Scientist: This site asks a binder to grip a flexible loop and a neighbouring helix together, with hydrophobic side chains, positive charges and exposed backbone all close by. The target is a cyanobacterial Hfq-related domain-containing protein, and the binder is an antibody Fv.

Target sequence: MTAQLDITSPTIRRLHNSIKEKQEIEVKLLTGDEIKGKVKWVDTQCLCVGEPGESPDTIIWHHAIAFVKC

Starting design: VH: QVQLVQSGAEVKKPGSSVKVSCKASGGTLSDYLVSWVRQAPGQGLEWMGGIVPVLDATNYAQKFQGRVTITADESTSTAYMELSSLRSEDTAVYYCAREDYFDYDYSDLVWGKGTTVTVSS VL: QSVLTQPPSVSAAPGQKVTISCSGSSSSFGYYGPSWYQQLPGTAPKLLIYDNDKRPSGIPDRFSGSKSGTSATLGITGLQTGDEADYYCGTWDQNQNYAYVFGGGTKLTVL

The predicted pose of the binder on its target:
């Protein structure tokens, strides 16, 4: 059985919207670190934050996220 | 206004497969969630799955997991639903429907007119 | 598991009011509010109500929706013979990995 994103879940759908709208978001990690930027992609394990078309990318594992403010 | 034009009626034997098409006329499917919903004679509506073509991403109802494949061809603005290992219980009208995916605007939901699939020996 | 339950049938005379219930669970009526669909004989379903109580353009205000806890209600006033149809509720269900689920449908007879 292959894991896949539940594209109609409200969380995934909202993140997909933020990618399309090029919205800056704030990610708070369980470590207490804060990361601001635009979501470039999301997959089953990770959220990628950075500037579209540029480096560097910050790849954040889903389980390390406390919350996303968007 | 967009219209969803579905392929014609099909008569199939048990154990075979059917592939139903759904073409957007006067619009596109790329940024939309395209769902497939079936209705057996005298019965209610049943969601089978959906695709967001620009994402090439699908979600399937658990009942149909492993038997249904939903695809899209963005160049022709057409979605497809293929159902394999057909049984008599799969006799139904199969509808496609298109809703806004990114904007959360369900009020723009459009339905196709349905495709009758009959499974009989 | 979440199951959307509707009465199998309701009836009322022309000009009267009818309500159709849709019972779910706490997992059914979370973030996504329920929608209501009208299906006239031999036709595709048509959206009447979305997100609990919103009407798409072209749906008259004699169709209304509401939600309370785990129950949703479609209200139809000023019944017309043309309202005779099957009515379905539906929502994205968290317990089904946000698959879509429909209620079993309610046949409305206008006597």
């Amino acid at each position: 059985m292959t894991a896949q994103l539940d594209i109609t879940s409200p969380t995934i759908r909202r993140l997909h919207n933020s990618i399309k709208e090029k919205q800056e978001i704030e990610v708070k990690l369980l470590t207490g670190d804060e990361i601001k930027g635009k979501v470039k992609w999301v997959d089953t394990q990770c959220l990628c934050v950075g500037e579209p078309g540029e480096s560097p990318d910050t790849i954040i594992w889903h389980h390390a996220i406390a919350f996303v403010k968007c | 206004q967009v219209q969803l034009v579905q392929s014609g009626a099909e008569v199939k034997k048990p154990g075979s497969s059917v592939k139903v098409s759904c073409k957007a006329s006067g619009g596109t499917l790329s940024d939309y969630l395209v769902s497939w919903v079936r209705q057996a004679p005298g019965q209610g509506l049943e969601w089978m799955g959906g695709i967001v073509p620009v994402l090439d991403a699908t979600n399937y109802a658990q009942k149909f997991q492993g038997r249904v494949t939903i695809t899209a061809d963005e160049s022709t603005s057409t979605a497809y639903m293929e159902l394999s290992s057909l049984r008599s219980e799969d006799t139904a009208v199969y509808y496609c429907a298109r809703e806004d995916y990114f904007d959360y605007d369900y009020s723009d939901l459009v339905w196709g007119k349905g495709t009758t699939v009959t499974v009989s020996s | 598991q979440s199951v959307l339950t509707q009465p199998p049938s309701v009836s009322a005379a022309p000009g009267q009011k009818v309500t159709i219930s849709c019972s779910g669970s706490s997992s059914s009526f979370g973030y996504y509010g329920p929608s209501w669909y009208q299906q006239l004989p031999g036709t595709a379903p048509k959206l009447l109500i979305y997100d609990n109580d919103k009407r798409p353009s072209g749906i008259p205000d004699r169709f209304s929706g509401s939600k309370s806890g785990t129950s949703a209600t479609l209200g139809i006033t000023g019944l017309q013979t043309g309202d005779e149809a099957d009515y379905y509720c539906g929502t994205w269900d968290q317990n089904q990995n946000y698959a879509y689920v429909f209620g079993g449908g309610t046949k409305l007879t206008v006597l």

Colleague: The loop includes Ile7 and Thr8, and the helix presents Pro10, Arg13, His16, Asn17 and Lys20. Target residues carry no prefix; antibody residues take H: or L:, numbered sequentially along each chain. All structures and outcomes here are computed, with a model's rating of the interface standing in for measurement.

Scientist: Take H:Asp31→Gly/H:Leu33→Ile/L:Tyr32→Phe/L:Tyr98→Asp. H:Asp31 forms a salt bridge with Lys20, and H:Leu33 grazes Ile7 and Thr8. Both tyrosines hydrogen-bond to Thr8 and lie against it and Pro10. What happens?

Colleague: Predicted affinity decreases. L:Phe32 touches Pro10 and Arg13 but lacks the hydroxyl for the Thr8 bond, while H:Gly31 and L:Asp98 make no lasting contact. H:Glu99 also loses its salt bridge to Arg13. These polar losses probably matter, though no single change can be blamed.

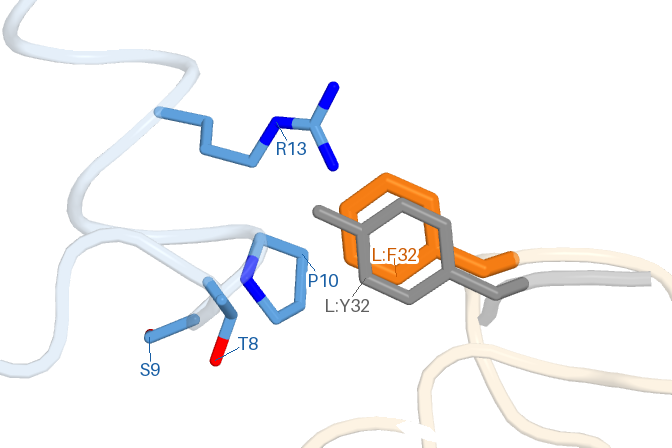
L:Tyr32→Phe near Thr8, Pro10 and Arg13, with the old side chain gray, the new one orange and target residues blue. Only one of the repeated predictions is pictured each time, with dashes for its possible hydrogen bonds; the text goes by what most predictions agree on, which may be fewer bonds.

Scientist: What about H:Leu55→Arg/H:Ala57→Lys/H:Tyr101→Lys/L:Tyr98→Glu? H:Leu55 meets His16, H:Ala57 meets Ile7, and L:Tyr98 covers Thr8 to Pro10. H:Tyr101, in CDR-H3, rests against Ile7, Arg13 and His16 and hydrogen-bonds to each.

Colleague: Computed binding goes down sharply, and the model cannot place the antibody reliably. Charges replace uncharged contact residues, and the positive ones may suit this already basic helix poorly.

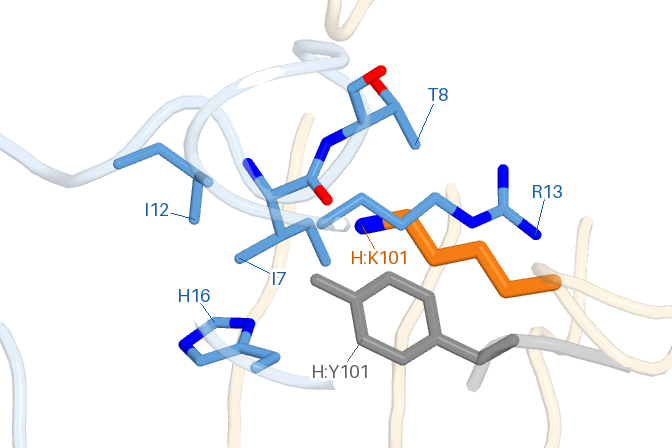
H:Tyr101→Lys overlaid on the earlier pose, near Ile7, Arg13 and His16.

Scientist: And H:Tyr101→Gln alone, at that contact between loop and helix?

Colleague: It is far inferior by the score, with no dependable binding pose. Glutamine can hydrogen-bond, but presumably cannot replace the broad, flat surface of a ring.

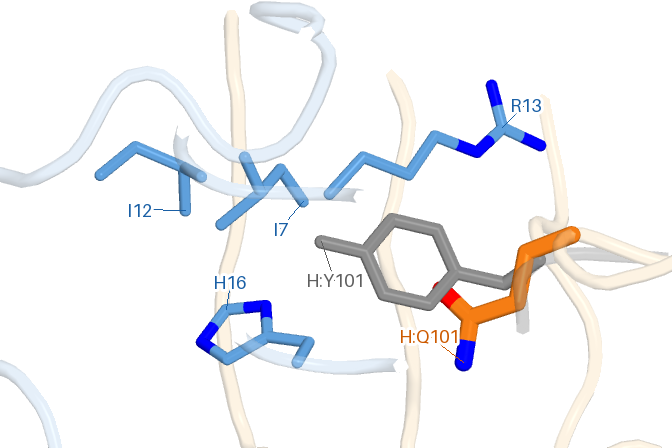
H:Tyr101→Gln superimposed on the earlier pose beside Ile7, Arg13 and His16.

Scientist: How does H:Tyr101→Trp fare against those same target residues?

Colleague: It underperforms in silico. Tryptophan keeps the packing and the backbone bonds to Ile7 and Arg13, but loses the hydrogen bond to His16. H:Leu55 and H:Ala57 also lose their contacts, suggesting that the bulkier ring fits at some cost to its neighbours.

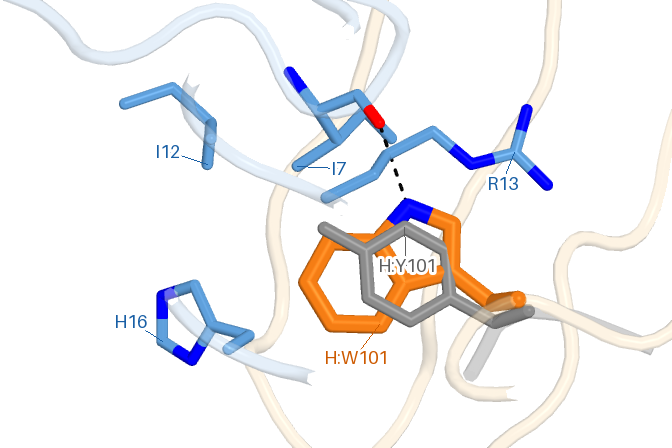
H:Tyr101→Trp among Ile7, Ile12, Arg13 and His16.

Scientist: Suppose the change is H:Tyr101→Thr, another side chain with a hydroxyl.

Colleague: That is expected to hurt badly, and the docking becomes uncertain. Threonine is probably too short to span Ile7 and His16.

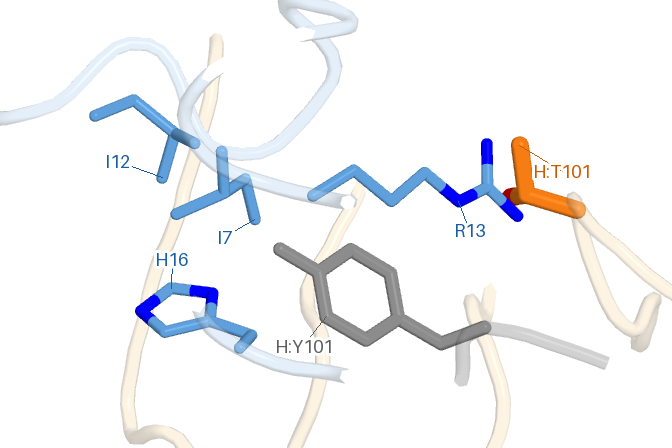
H:Tyr101→Thr placed on the earlier pose, with Ile7, Arg13 and His16.

Scientist: Consider H:Leu55→Trp/H:Tyr101→Val/H:Tyr104→Ile/L:Tyr31→Asp. Besides the H:Leu55 and H:Tyr101 contacts, this involves H:Tyr104 against Arg13 and L:Tyr31 against Pro10.

Colleague: Predicted affinity decreases steeply, and no trustworthy arrangement emerges. Losing the H:Tyr101 ring could be enough, so this says little about the other positions.

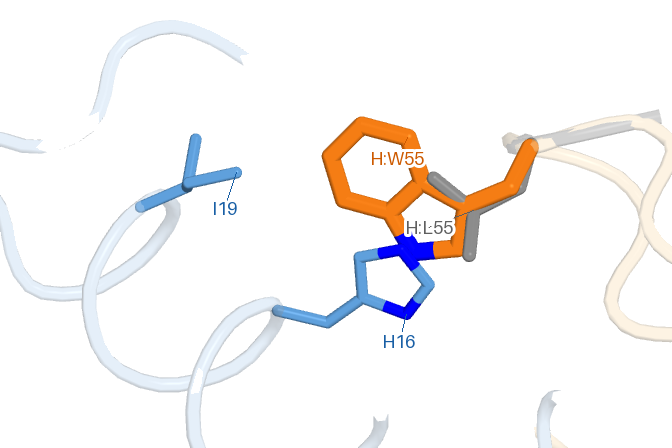
H:Leu55→Trp overlaid on the earlier pose near His16 and Ile19.

Scientist: H:Phe102 lies along His16 and Lys20, with a backbone hydrogen bond to Asn17. What does H:Phe102→Tyr do?

Colleague: Computed binding is essentially unchanged, so the starting design remains the best design so far. The contacts persist, and the added hydroxyl apparently finds no partner.

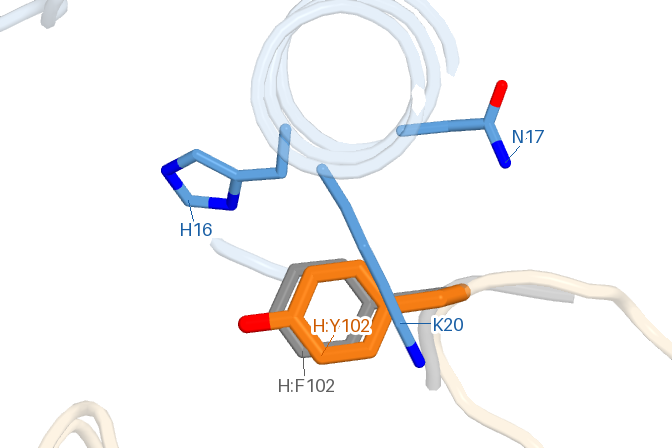
H:Phe102→Tyr beside His16, Asn17 and Lys20.

Scientist: What about H:Tyr101→Lys by itself, replacing the ring against Ile7, Arg13 and His16?

Colleague: The variant underperforms heavily in silico and has no convincing pose. Lysine has length but no ring, and repulsion from Arg13 may add to the cost.

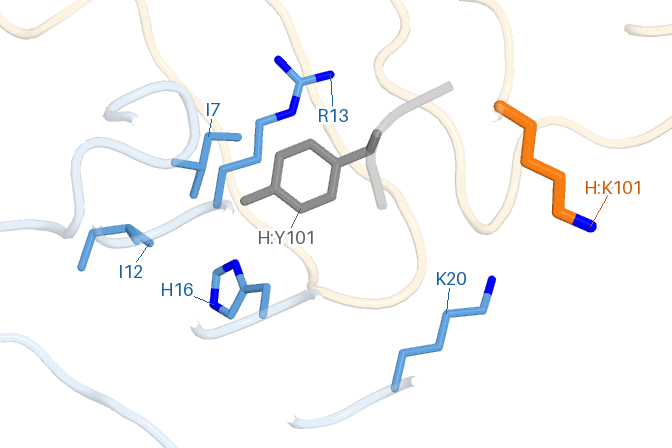
H:Tyr101→Lys superimposed on the earlier pose near Ile7, Arg13, His16 and Lys20.

Scientist: In CDR-L3, L:Trp92 presses against Thr8. How does L:Trp92→Tyr compare?

Colleague: It is superior by the score and is carried forward as the best design so far. Tyrosine still meets Thr8, and the differences appear elsewhere. H:Asn59 trades its Thr8 hydrogen bond for one to the Leu5 backbone and rests against Ile7, while H:Ala57 loosens from Ile7. The backbone of H:Tyr60 now bonds to Gln4. Perhaps the smaller ring lets the target loop settle closer to the heavy chain.

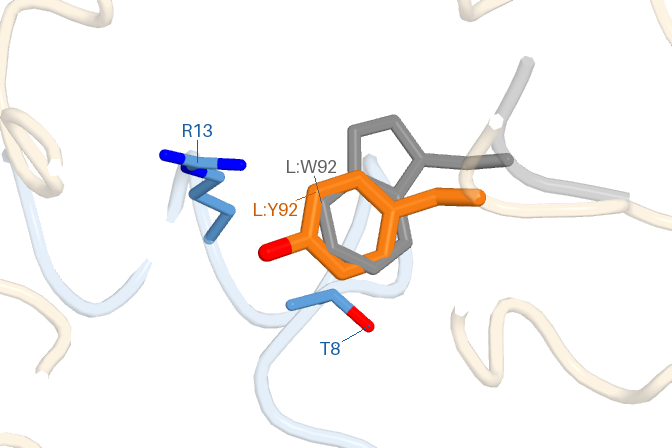
L:Trp92→Tyr with Thr8 and Arg13.

Scientist: In this background H:Phe102 touches His16, Asn17 and Lys20. What does H:Phe102→Tyr do here?

Colleague: Predicted affinity holds about level, and the change is not kept. Both rings make the same contacts, so the hydroxyl again seems dispensable.

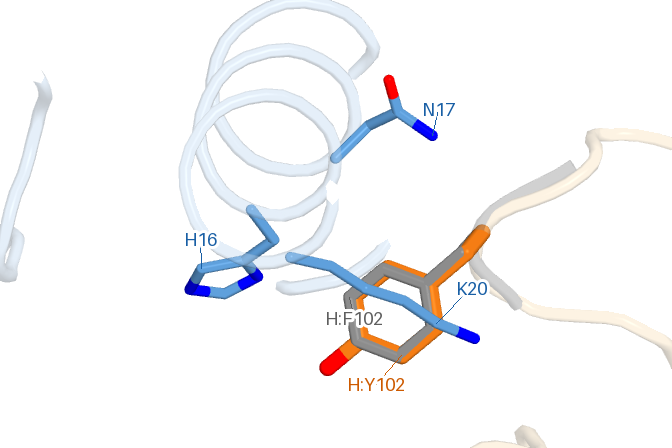
H:Phe102→Tyr against His16, Asn17 and Lys20.

Scientist: Take H:Tyr101→Gln/L:Tyr31→Asn/L:Tyr32→Arg/L:Tyr98→Phe. H:Tyr101 bridges loop and helix, L:Tyr31 touches Pro10, L:Tyr32 hydrogen-bonds to Thr8 and Arg13, and L:Tyr98 covers Thr8 to Pro10.

Colleague: Computed binding goes down a long way, leaving the placement unresolved. H:Tyr101→Gln does that alone in the starting design, so the light-chain changes cannot be judged separately.

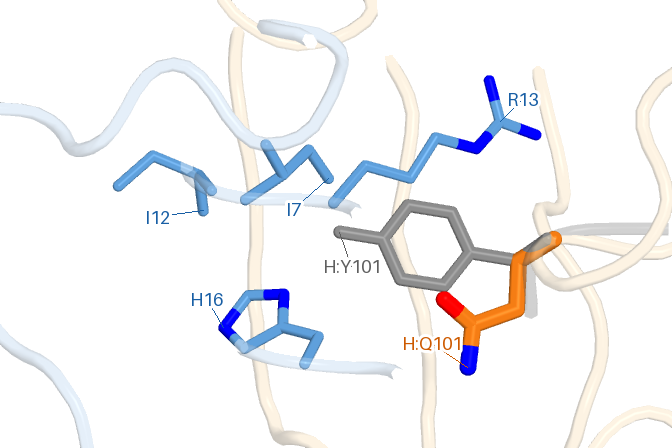
H:Tyr101→Gln overlaid on the earlier pose beside Ile7, Ile12, Arg13 and His16.

Scientist: And H:Ala57→Val/H:Asn59→Asp/H:Tyr101→Trp/L:Tyr31→Met? H:Ala57 skims Ile7, while H:Asn59 touches it and bonds to Gln4 and Leu5. The tyrosines have the contacts just described.

Colleague: This is far inferior by the score. H:Val57 gains contact with Gln4, Leu5 and Ile7, H:Trp101 reaches Ile12, and L:Met31 still meets Pro10. But H:Asp59 sits near the negative Asp6, the hydrogen bonds to Gln4, Leu5 and His16 disappear, and so does the Lys20 salt bridge. Extra packing apparently cannot offset the poorer polar match.

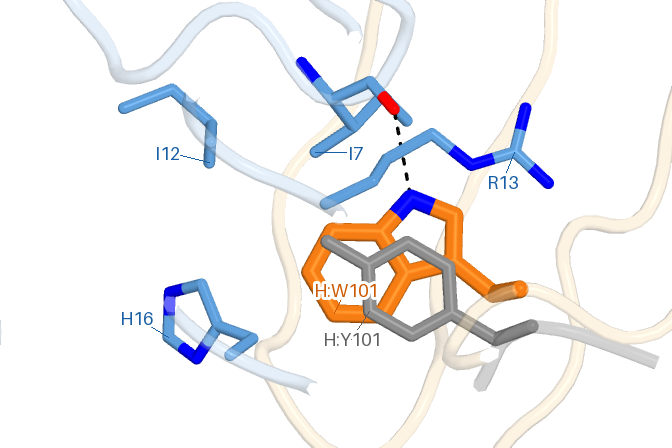
H:Tyr101→Trp near Ile7, Ile12, Arg13 and His16.

Scientist: What of H:Leu33→Ile/H:Tyr101→Gly/H:Tyr104→Phe/L:Tyr31→Asp? H:Leu33 brushes Ile7 and Thr8, H:Tyr101 spans Ile7 to His16, H:Tyr104 meets Arg13, and L:Tyr31 meets Pro10.

Colleague: The combination is expected to hurt severely, and the model finds no reliable pose. Glycine removes the H:Tyr101 side chain entirely, a plausible cause, though it is not isolated here.

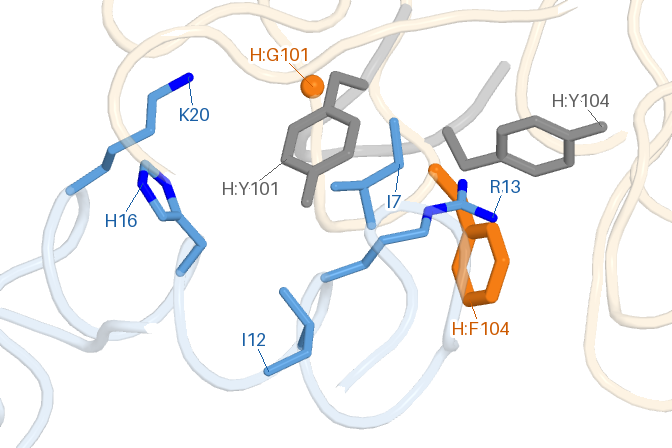
H:Tyr101→Gly/H:Tyr104→Phe with Ile7, Arg13, His16 and Lys20.

Scientist: Consider H:Gly50→Ser/H:Asp100→Gly/H:Phe102→Tyr/L:Ala99→Leu. H:Gly50 grazes Ile7, H:Asp100 bonds to Arg13 through its own backbone, H:Phe102 lies along the helix, and L:Ala99 has no regular target contact.

Colleague: It outperforms in silico, and all these changes join the best design so far. H:Ser50, H:Gly100 and H:Tyr102 keep their predecessors' contacts, and L:Leu99 lightly touches Gln4, Asp6 and Thr8. H:Leu33 gains packing with Thr8 and H:Asn59 with Gln4, while L:Tyr98 loses it with Thr8 and the H:Glu99 salt bridge to Arg13 goes. A better-seated target loop is possible, but the contacts give no clear explanation, and no single change earns the credit.

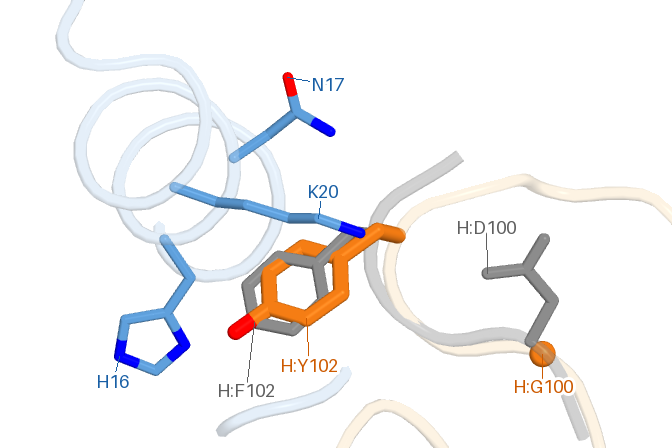
H:Phe102→Tyr/H:Asp100→Gly with His16, Asn17 and Lys20.

Scientist: How about H:Ser50→Gly/H:Asp103→Thr/H:Tyr106→Gly/L:Pro34→Gly? The first two only skim Ile7 and Arg13 respectively, and the others have no stable target contact.

Colleague: Predicted affinity decreases greatly, and the pose becomes uncertain. Direct contacts do not explain it. The new glycines may loosen the antibody's loops or remove support beneath them.

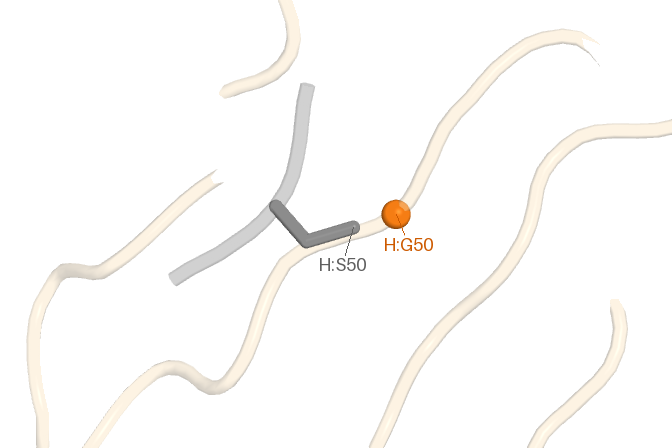
H:Ser50→Gly, with no target residue close enough to be drawn.

Scientist: Take H:Tyr102→Gly/L:Tyr92→Phe/L:Tyr98→Phe/L:Leu99→Glu. H:Tyr102 covers His16, Asn17 and Lys20, and L:Tyr92 meets Thr8. L:Tyr98 bonds to Thr8 and touches Ser9 and Pro10, while L:Leu99 brushes the loop.

Colleague: Computed binding goes down markedly. Both phenylalanines keep their contacts, but H:Gly102 hardly reaches the helix, L:Glu99 loses touch with the target, and H:Tyr101 no longer bonds to His16. The missing ring at H:102 is a likely contributor, although the changes are not separated.

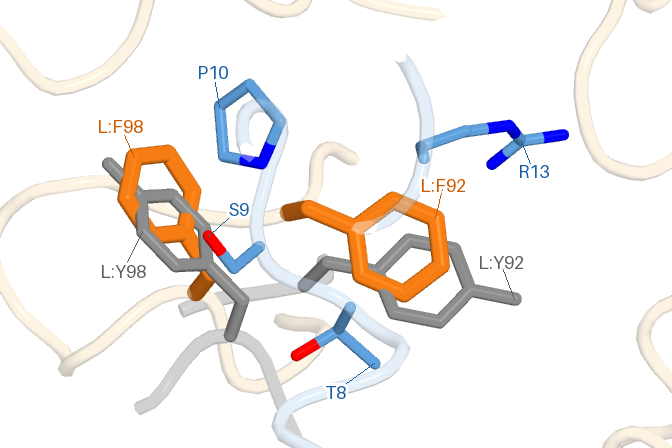
L:Tyr98→Phe/L:Tyr92→Phe near Thr8, Ser9, Pro10 and Arg13.

Scientist: H:Tyr101 still engages Ile7, Arg13 and His16. What happens with H:Tyr101→Val alone?

Colleague: It underperforms drastically in silico, without a credible docking. A small hydrophobic side chain seems no better able to stand in for the ring than a polar one.

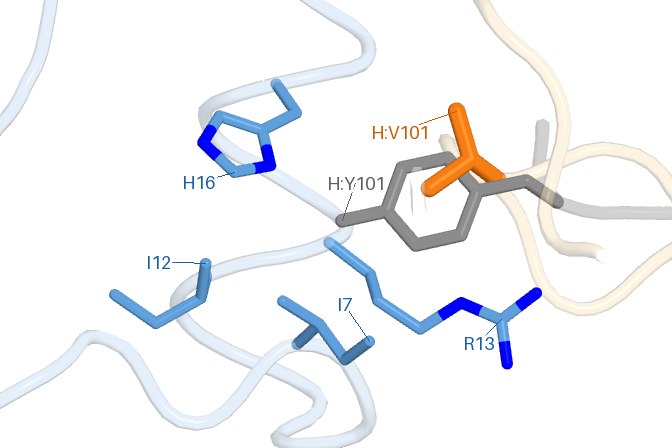
H:Tyr101→Val placed on the earlier pose among Ile7, Ile12, Arg13 and His16.

Scientist: H:Asn59 now touches Gln4, Asp6 and Ile7 and bonds to the Leu5 and Ile7 backbone. What does H:Asn59→Asp do?

Colleague: That is expected to hurt, so asparagine stays. Aspartate keeps the Ile7 bond but loses the one to Leu5, and H:Tyr60 lets go of Gln4. The shape is similar, so the likely causes are the lost amide donor and a negative charge beside Asp6.

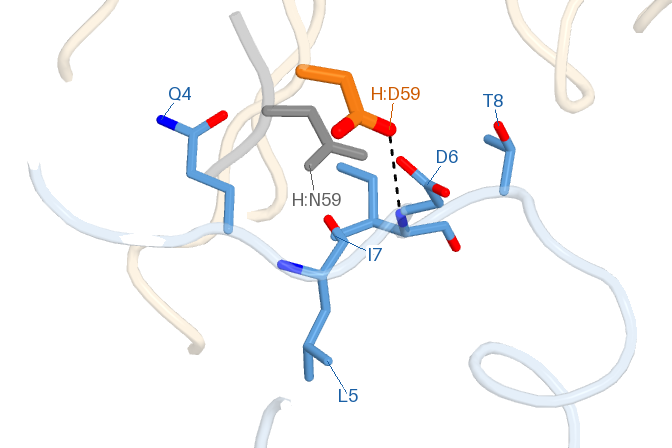
H:Asn59→Asp alongside Gln4, Leu5, Asp6, Ile7 and Thr8.

Scientist: Which design comes out best overall?

Colleague: The one carrying H:Gly50→Ser/H:Asp100→Gly/H:Phe102→Tyr/L:Trp92→Tyr/L:Ala99→Leu. It is far superior to the start by the score, though its predicted interface is only moderately confident.

Final design: VH: QVQLVQSGAEVKKPGSSVKVSCKASGGTLSDYLVSWVRQAPGQGLEWMGSIVPVLDATNYAQKFQGRVTITADESTSTAYMELSSLRSEDTAVYYCAREGYYDYDYSDLVWGKGTTVTVSS VL: QSVLTQPPSVSAAPGQKVTISCSGSSSSFGYYGPSWYQQLPGTAPKLLIYDNDKRPSGIPDRFSGSKSGTSATLGITGLQTGDEADYYCGTYDQNQNYLYVFGGGTKLTVL

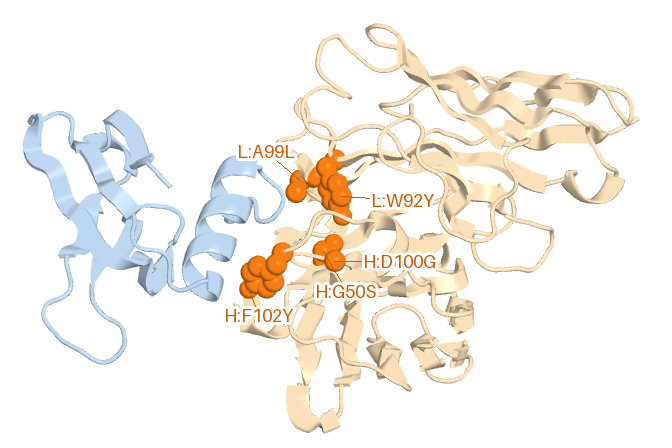
The whole final complex, with the target pale blue, the binder pale orange and side chains that differ from the start as orange spheres.

Scientist: What does this target want from a binder?

Colleague: Above all, the predictions favor tyrosine at H:101, bridging Ile7, Arg13 and His16. Tryptophan holds the pose at a cost, and every nonaromatic replacement tried loses it. At H:102, either phenylalanine or tyrosine suits the surface of His16, Asn17 and Lys20. Along the loop, the predictions prefer neutral asparagine to aspartate at H:59, and tyrosine to tryptophan at L:92.

The best design also keeps L:Tyr31, L:Tyr32 and L:Tyr98 around Thr8 and Pro10, H:Leu55 against His16, and H:Asp31 paired with Lys20, though none of these is changed in isolation. The predictions argue against stripping the CDR-H3 rings or placing a negative charge beside Asp6, and suggest caution about swapping several supporting residues for glycine, even where they make little contact with the target.